Our target is the bacterial putative metallo-hydrolase YycJ.

Target sequence: MLIDYSEKKNVKFISLASGSSGNCYFFSNGVVSFVIDFGIGLRTARKRLAEYNMKLEDIDFVLVTHDHIDHIKHLGTFAEKFSKPVYATESLHNALSNHFATRGKLTSSRVYIESEKEFCFNDVSITPFQVPHDGTDNYGYFINMSGVKIVVATDVGRVNSSLIKYASISNHLIFESNYDRTMLEEGPYPKSLIDRISNGKGHLSNEETANAIKEFYHCEIKSLLLCHLSANNNTPARAIETAGMALLEVGAIPGVDLLLECLPRGSASKLYQF

Starting minibinder: MSEEEKEKKIVKRLRKAVMETFKRLKDPKVIKELEKNGISHSTAMIIFLELIEFVAEELKEARKRRKK

Co-folded model of the target and the binder:
């Protein structure tokens, strides 16, 4: 066996699901494995991990972004079966204690964290940061895993200074690009629903994501993975067009300077090597 | 010139071509002519980004072949 120096920084990422029907993002460095959110069933998670010879049993902990059902639907089932730490702020854990999907199921798994305060699990460093949303609280995560810096930001209603700060020092981003504004406004949704999606507390438009890209881009970003695409108000082509134009405007060439891709909604992504 | 230096020159030429093409695709005259011929600006931009991805993948594969 040849030992590759890149194996010390062998950070792997799989989106097990991304979208309104479920979210679950898997990370591993070969020693530590974790997920962000658990909105899909254990059988589905096991099947999708097995495609890449990964095991549900090897997940060491869970991070939670917020208490909407598509992020936590099966979190309680996972926690009861495997008794692994579930990291969330005290405010978010209180909401989970009252949520029908998780109440009574996290008692032995609950671990409190604080916004803007780094914590560690072995060699993985994690800093939660607040992002605007409707609901109890919503958090992005800044992750340093074997020296690889990752931002995960989904269900973002508006880009804030914390998100830009962490994105500006990241190497890889899993970053919301939910809807195309024209598709949303010209589609069949009633005005009240359109307003909730686009009111700065719902989701980022492709255009808001593009503006954020132009603000945070730097040459050490190697992957920009667009997540949480609306089934009805977006397409991968529209999201890539809008984000790709933003990258070109700041002198970055998708495919040459960094990877630009959309995460699939209803299936596992490919395995990403960070 | 080493193979690494030759590759850097190819990437530099590609970068110039990409940025020049992007500038032309933003030109109102070019946008108008494409639309007259049934090609929306959005479609042209999507095709352009796909072409860049294809070329980048070919360079990556060529790099792998040289290192083996």
């Amino acid at each position: 066996m040849l030992i590759d120096y890149s194996e010390k920084k062998n950070v792997k990422f799989i989106s097990l699901a991304s979208g309104s029907s479920g979210n679950c993002y898997f990370f591993s460095n070969g020693v530590v494995s974790f997920v962000i959110d658990f909105g899909i069933g254990l059988r589905t998670a096991r099947k999708r991990l097995a495609e890449y010879n990964m095991k549900l049993e090897d997940i060491d902990f869970v991070l939670v972004t917020h208490d909407h059902i598509d992020h936590i639907k099966h979190l309680g089932t996972f926690a009861e079966k495997f008794s692994k730490p579930v990291y969330a702020t005290e405010s978010l854990h209180n909401a989970l204690s009252n949520h029908f999907a998780t109440r009574g199921k996290l008692t032995s798994s609950r671990v409190y964290i604080e916004s803007e305060k780094e914590f560690c699990f072995n060699d993985v460093s994690i800093t939660p940061f607040q992002v605007p949303h409707d609901g109890t609280d919503n958090y992005g995560y800044f992750i340093n895993m074997s020296g690889v810096k990752i931002v995960v930001a989904t269900d973002v209603g508006r880009v804030n200074s914390s998100l830009i700060k962490y994105a500006s020092i990241s190497n890889h981003l899993i970053f919301e690009s939910n809807y195309d504004r024209t598709m949303l406004e010209e589609g069949p949704y009633p005005k009240s629903l359109i307003d909730r999606i686009s009111n700065g507390k719902g989701h980022l438009s492709n255009e808001e994501t593009a503006n954020a890209i132009k603000e945070f881009y730097h040459c050490e970003i190697k992957s920009l993975l667009l997540c949480h695409l609306s089934a009805n108000n977006n397409t991968p082509a529209r999201a890539i067009e809008t984000a790709g134009m933003a990258l070109l405007e700041v002198g970055a060439i998708p495919g040459v300077d960094l990877l630009l891709e959309c995460l699939p909604r209803g299936s596992a992504s490919k395995l990403y090597q960070f | 010139m080493s193979e690494e230096e030759k590759e850097k020159k190819i990437v530099k030429r590609l970068r110039k071509a990409v940025m020049e093409t992007f500038k032309r695709l933003k030109d109102p005259k070019v946008i108008k002519e494409l639309e007259k011929n049934g090609i929306s600006h959005s479609t042209a931009m999507i095709i352009f980004l796909e072409l860049i991805e294809f070329v980048a993948e070919e360079l990556k594969e060529a790099r792998k072949r040289r290192k083996k």

Every structure and every verdict on binding here is computed; none comes from an experiment.

## Mutant 1: I52L

We begin in helix 3 of the binder, where I52 only grazes target I253 and P254. With I52L, predicted binding is weaker. Leucine does rest against target I253, so the contacts don't explain the loss. The starting design remains our template, the best so far.

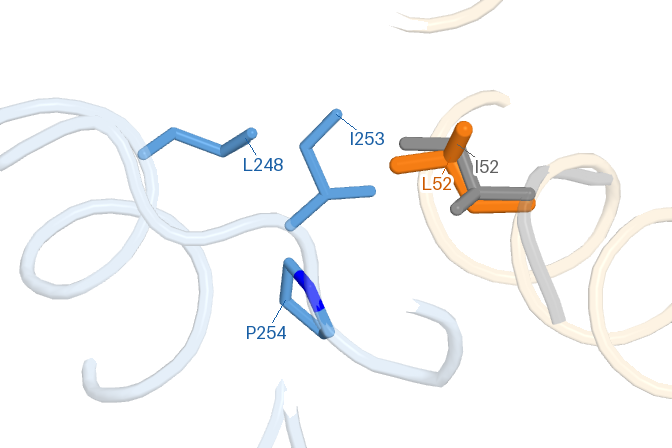
Binder mutation I52L, old side chain gray and new one orange, with target L248, I253 and P254 in blue. Each close-up shows one of several predicted models, with close polar atoms joined by dashes; a bond that most other predictions lack is treated as absent in the text.

## Mutant 2: M19F

Over in helix 1, M19F replaces a methionine lying against target L248. Predicted binding is improved. Phenylalanine keeps that contact and adds target G251 and I253, probably because its broad ring covers more of this nonpolar patch. This becomes the template.

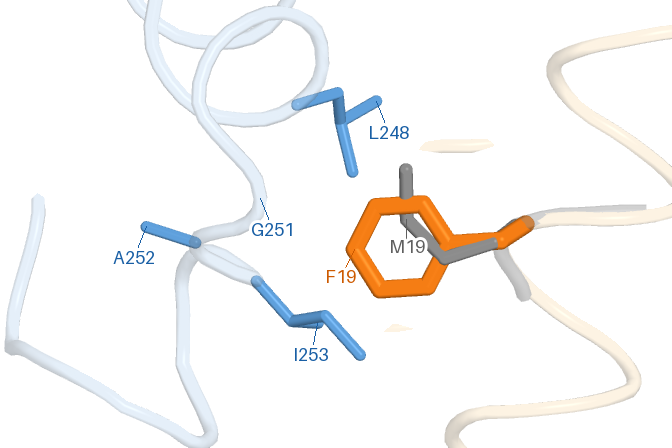
M19F beside target L248, G251 and I253.

## Mutant 3: F48M, L49F, I52A, E53M

Now take four mutations in helix 3. Binder L49 sits on target E241 and G244, F48 brushes target L248, I52 skims target I253 and P254, and E53 has no lasting partner.

The result is a large predicted loss. F49 spreads onto target M245 and L248, M48 and A52 lie by target L248, and M53 meets target P254. Meanwhile, binder R15, V18 and F19 lose packing contacts, suggesting that reshaping one helix unseats the other.

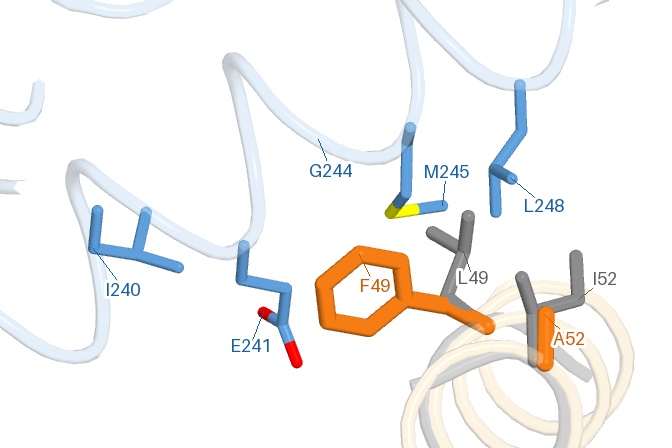
L49F and I52A near target E241, G244, M245 and L248, with the old binder overlaid on the new pose.

## Mutant 4: S42R, E53Q

In the same helix, S42 hydrogen-bonds to target E241, while E53 holds on to nothing. With S42R and E53Q, the design is more likely to bind, by the model.

R42 forms salt bridges with target D180 and E241, hydrogen-bonds to T242, and lies against R238 despite their like charges. Binder Q53 and L49 both meet target P254. Pairing arginine with two acids is a plausible cause, though neither mutation is tested alone. Both enter the template.

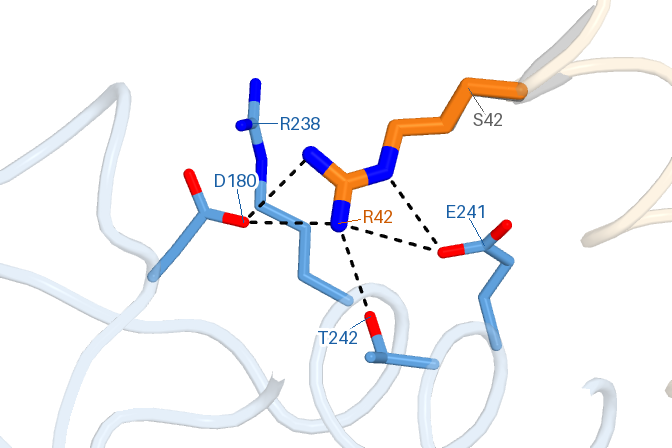
S42R among target D180, R238, E241 and T242.

## Mutant 5: V18I, F19L

Back in helix 1, V18 touches target I253, and F19 spans target L248, G251 and I253. Together, V18I and F19L reduce predicted binding. Both new side chains reach only target I253, and binder L49 leaves target P254. Leucine may simply cover less than the ring does.

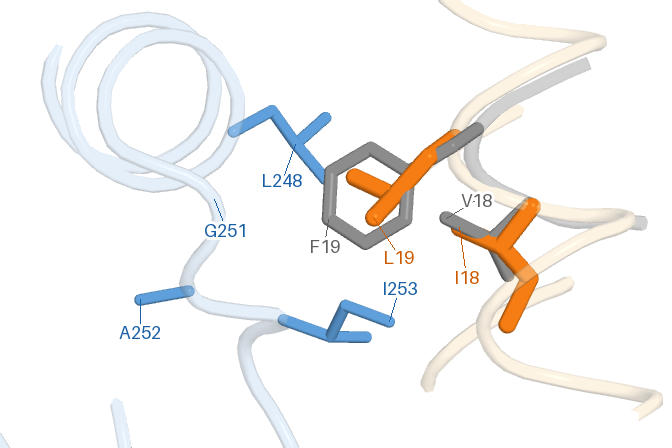
V18I and F19L facing target L248, G251 and I253.

## Mutant 6: F48Y, A56R

These helix 3 mutations replace F48, now resting on target L248, and A56, which sits on target G255. The pair is predicted to be very harmful.

Y48 keeps its partner, and R56 hydrogen-bonds to the target's G255 backbone and touches V256. But binder R42, I46 and L49 each lose a contact. Perhaps the added bulk shifts the helix.

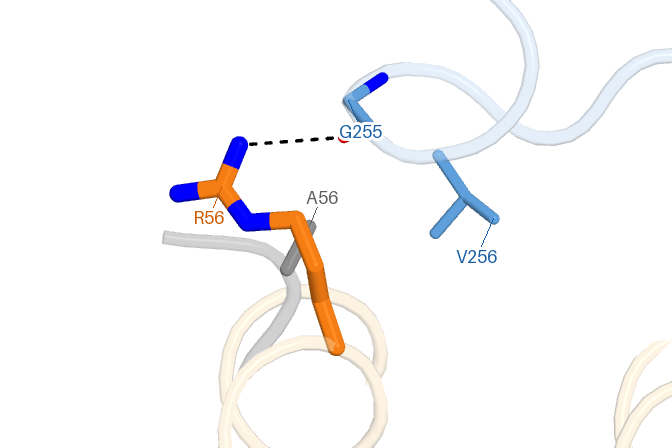
A56R next to target G255 and V256.

## Mutant 7: F19L, M45Q

Here F19L removes the ring from target L248, G251 and I253, while M45Q replaces a helix 3 methionine touching target E241 and M245. Predicted binding is far weaker.

L19 gives up target L248, Q45 keeps only target M245, and binder R42 loses contacts including its bridge to target D180. Poorer nonpolar packing on both helices is a likely reason.

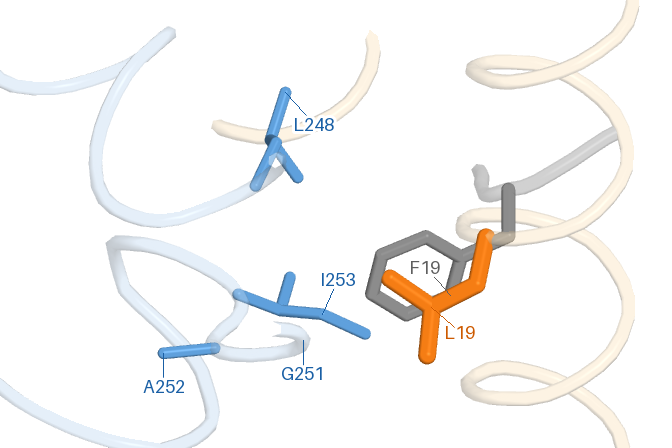
F19L alongside target L248, G251 and I253.

## Mutant 8: K6R, L34N, K36R, L49F

Binder K6, in helix 1, and L34 and K36, in helix 2, make no stable contact with the target, whereas L49 touches target E241, G244 and P254. This mutant is much less likely to bind, by the model.

The first three positions stay out of contact. F49 trades target P254 for M245 and L248, while binder R42 loses target T242 and I46 loses target A237. The ring may be too bulky here, although L34N could also disturb the binder's fold.

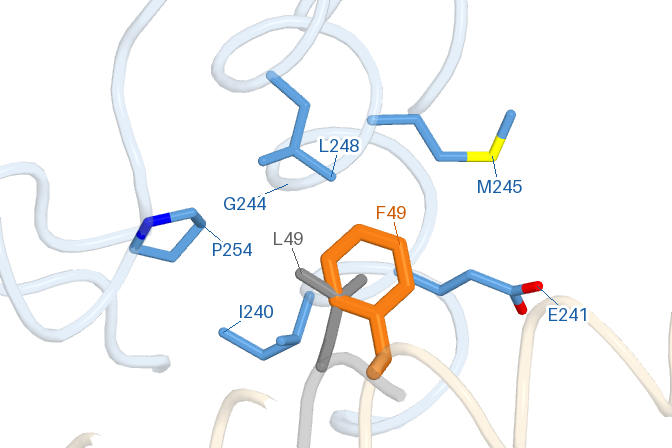
L49F with target E241, G244, M245, L248 and P254.

## Mutant 9: F22V

What about F22V alone? This helix 1 ring lies across target L248 and E249. Predicted binding is sharply reduced. Valine reaches only target L248, and binder F19 comes away from its whole patch. So the ring at 22 seems to help hold its neighbour in place too.

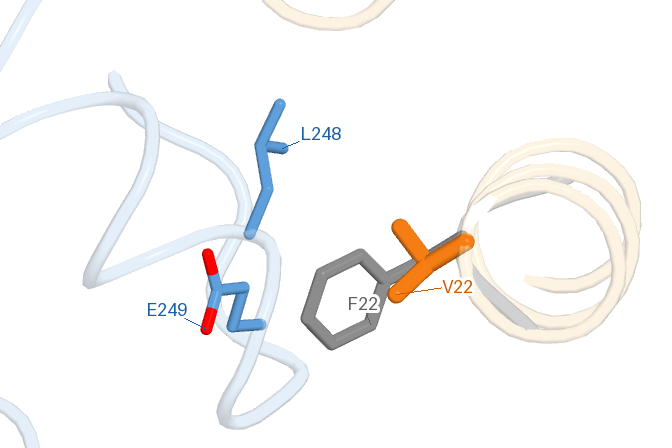
F22V by target L248 and E249, with the old binder superimposed on the new pose.

## Mutant 10: I46L, L49N

In helix 3, I46 contacts target A237 and E241, and L49 contacts target E241, G244 and P254. Making I46L and L49N brings a heavy predicted loss. L46 merely brushes target E241, and N49 hardly reaches target I240 and E241. A short, polar asparagine probably suits this packed surface poorly, though the new shape at 46 may contribute.

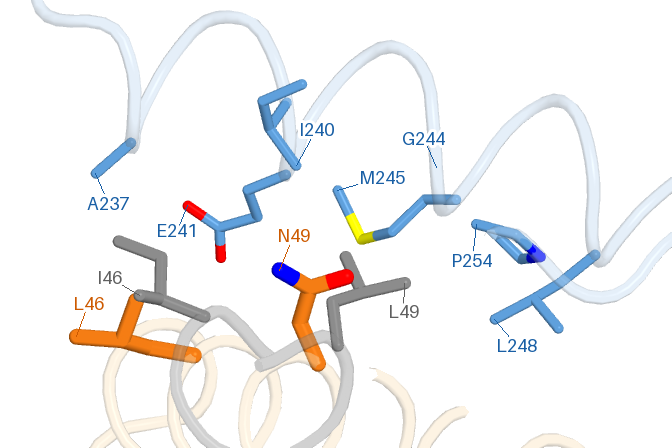
I46L and L49N opposite target A237, I240, E241 and G244.

## Mutant 11: I52W

We return to binder I52, in glancing contact with target I253 and P254, and try I52W. The mutation is predicted to be strongly harmful. Tryptophan settles on target I253 and V256, but binder L49 loses target P254. Since leucine also loses ground, isoleucine's particular shape may matter more than closer contact.

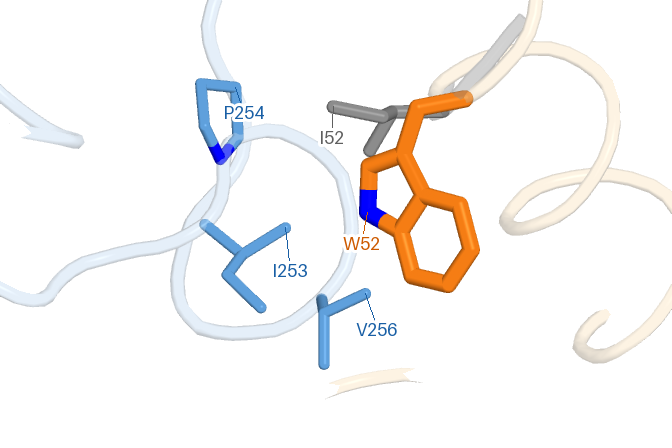
I52W near target I253, P254 and V256.

## Mutant 12: L14F, L49M, K60Q, R63H

Binder L14, in helix 1, just skims target V256, and L49 lies on target E241, G244 and P254. Late in helix 3, K60 and R63 have no regular partners. With all four mutations, predicted binding is stronger.

F14 leans on target V256, and M49 covers target I240, E241, G244 and M245. Q60 touches target L2 and I3 and hydrogen-bonds to the backbones of I3 and G255. Binder H63, E7, V11 and L59 also gather around target L2. Recruiting the target's N-terminus may explain the gain, as may fuller packing, but we can't credit any one mutation. All four join the template.

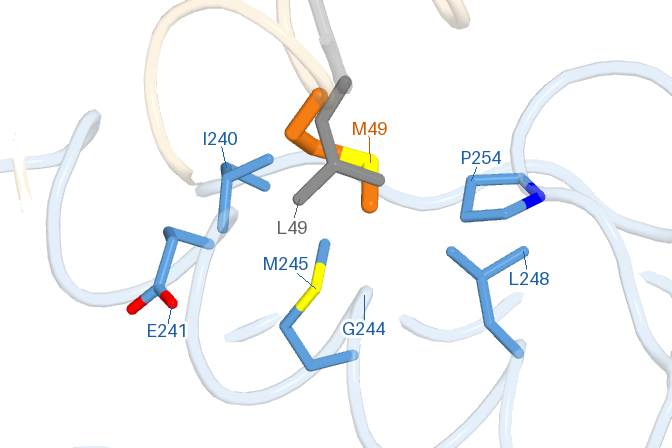
L49M against target I240, E241, G244 and M245.

## Mutant 13: V18A, R42N

Now we shorten binder V18, which touches target I253, and R42, which bridges to target D180 and E241. That gives a predicted loss. A18 scarcely reaches target I253, and N42 only grazes target R238 and E241. A new salt bridge from binder K26 to target E249 apparently can't replace the missing packing and charge pairing.

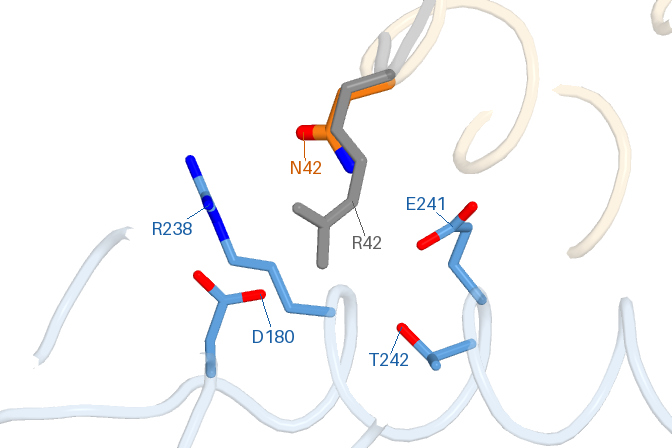
R42N amid target D180, R238, E241 and T242.

## Mutant 14: F19E, M49I, L59V, K64R

Binder F19 covers target L248, G251 and I253, and M49 lies along the target helix around G244. Binder L59 and K64 touch target L2 and Y5, respectively. By the model, this mutant is far less likely to bind.

E19 keeps only a faint contact with target I253, I49 drops target I240, and R64 disengages, although V59 adds target I3. Binder R15 also loses its hydrogen bond to target G251. Putting a charge on the nonpolar patch facing position 19 is one likely cost.

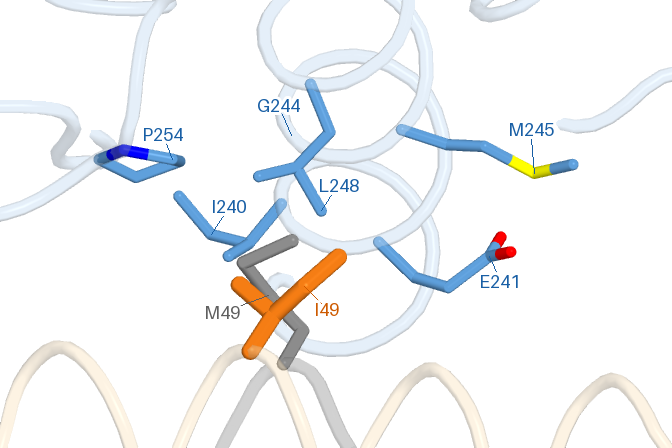
M49I beside target I240, E241, G244 and M245.

## Mutant 15: K26D, Q53T, L59A, K64R

In helix 1, K26 lightly touches target E249. Binder Q53 rests on target P254 and hydrogen-bonds to the backbone of target L260, while L59 and K64 meet target L2 and Y5. After these mutations, predicted binding is much weaker.

D26, T53 and R64 find no stable partners. A59 hardly reaches target L2, which binder E7 and V11 also release. The shorter side chains at 53 and 59 probably lack the necessary reach.

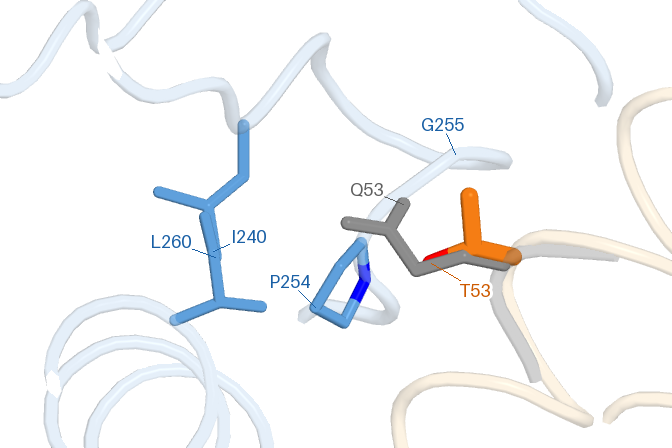
Q53T with target I240, P254, G255 and L260.

## Mutant 16: F14M, R42N, I46V, A56S

Binder F14, I46 and A56 lie against target V256, E241 and G255, respectively, and R42 pairs with target D180 and E241. Mutating all four greatly reduces predicted binding.

M14, V46 and S56 keep those partners, but N42 forms no salt bridges. Binder M49 also slips off target I240 and M245, and Q53 off target P254. Losing the arginine may help loosen helix 3, though its effect isn't isolated.

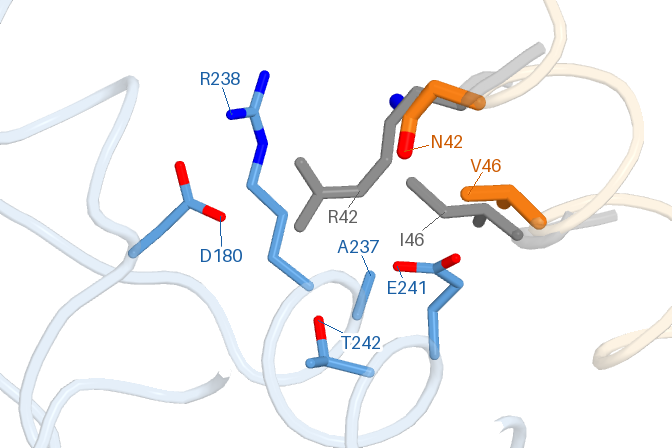
R42N and I46V facing target D180, A237, R238 and E241.

## What the predictions favor

The best design overall is mutant 12, carrying L14F, M19F, S42R, L49M, E53Q, K60Q and R63H. Its predicted binding is far stronger than the starting design's, and its interface is modelled with confidence.

Final sequence: MSEEEKEKKIVKRFRKAVFETFKRLKDPKVIKELEKNGISHRTAMIIFMELIQFVAEELQEAHKRRKK

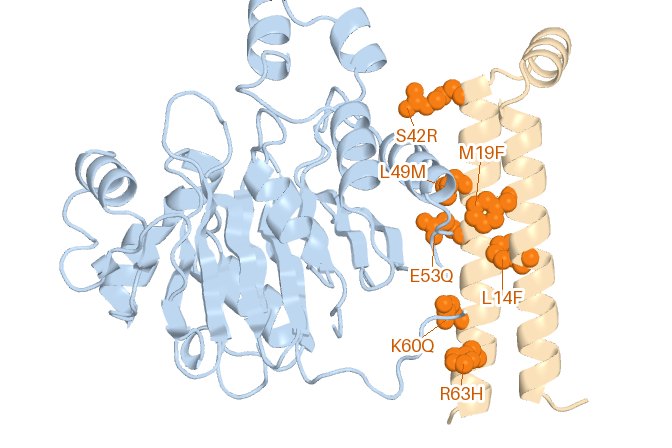
The whole final complex, target pale blue and binder pale orange, with side chains changed from the start as orange spheres.

So what does this target want? On binder helix 1, the predictions favor phenylalanines at 19 and 22, over the target surface from M245 to I253. Both preferences are backed by single mutations, as is isoleucine at 52 in helix 3. Binder F14 and V18 extend the nonpolar face, and R15 pairs with target D257.

The other helix 3 preferences come from combined mutations, so they are less certain. The predictions favor arginine at 42 for target D180 and E241, nonpolar side chains at 45 and 46, flexible methionine at 49, and small alanine at 56. Glutamines at 53 and 60 reach the target's backbone, while binder L59, H63 and K64 meet its N-terminus.

Finally, the predictions argue against shrinking the rings at 19 and 22, putting polar or charged groups at 19, 45 or 49, shortening 42 or 53, and forcing bulky side chains into 49, 52 or 56.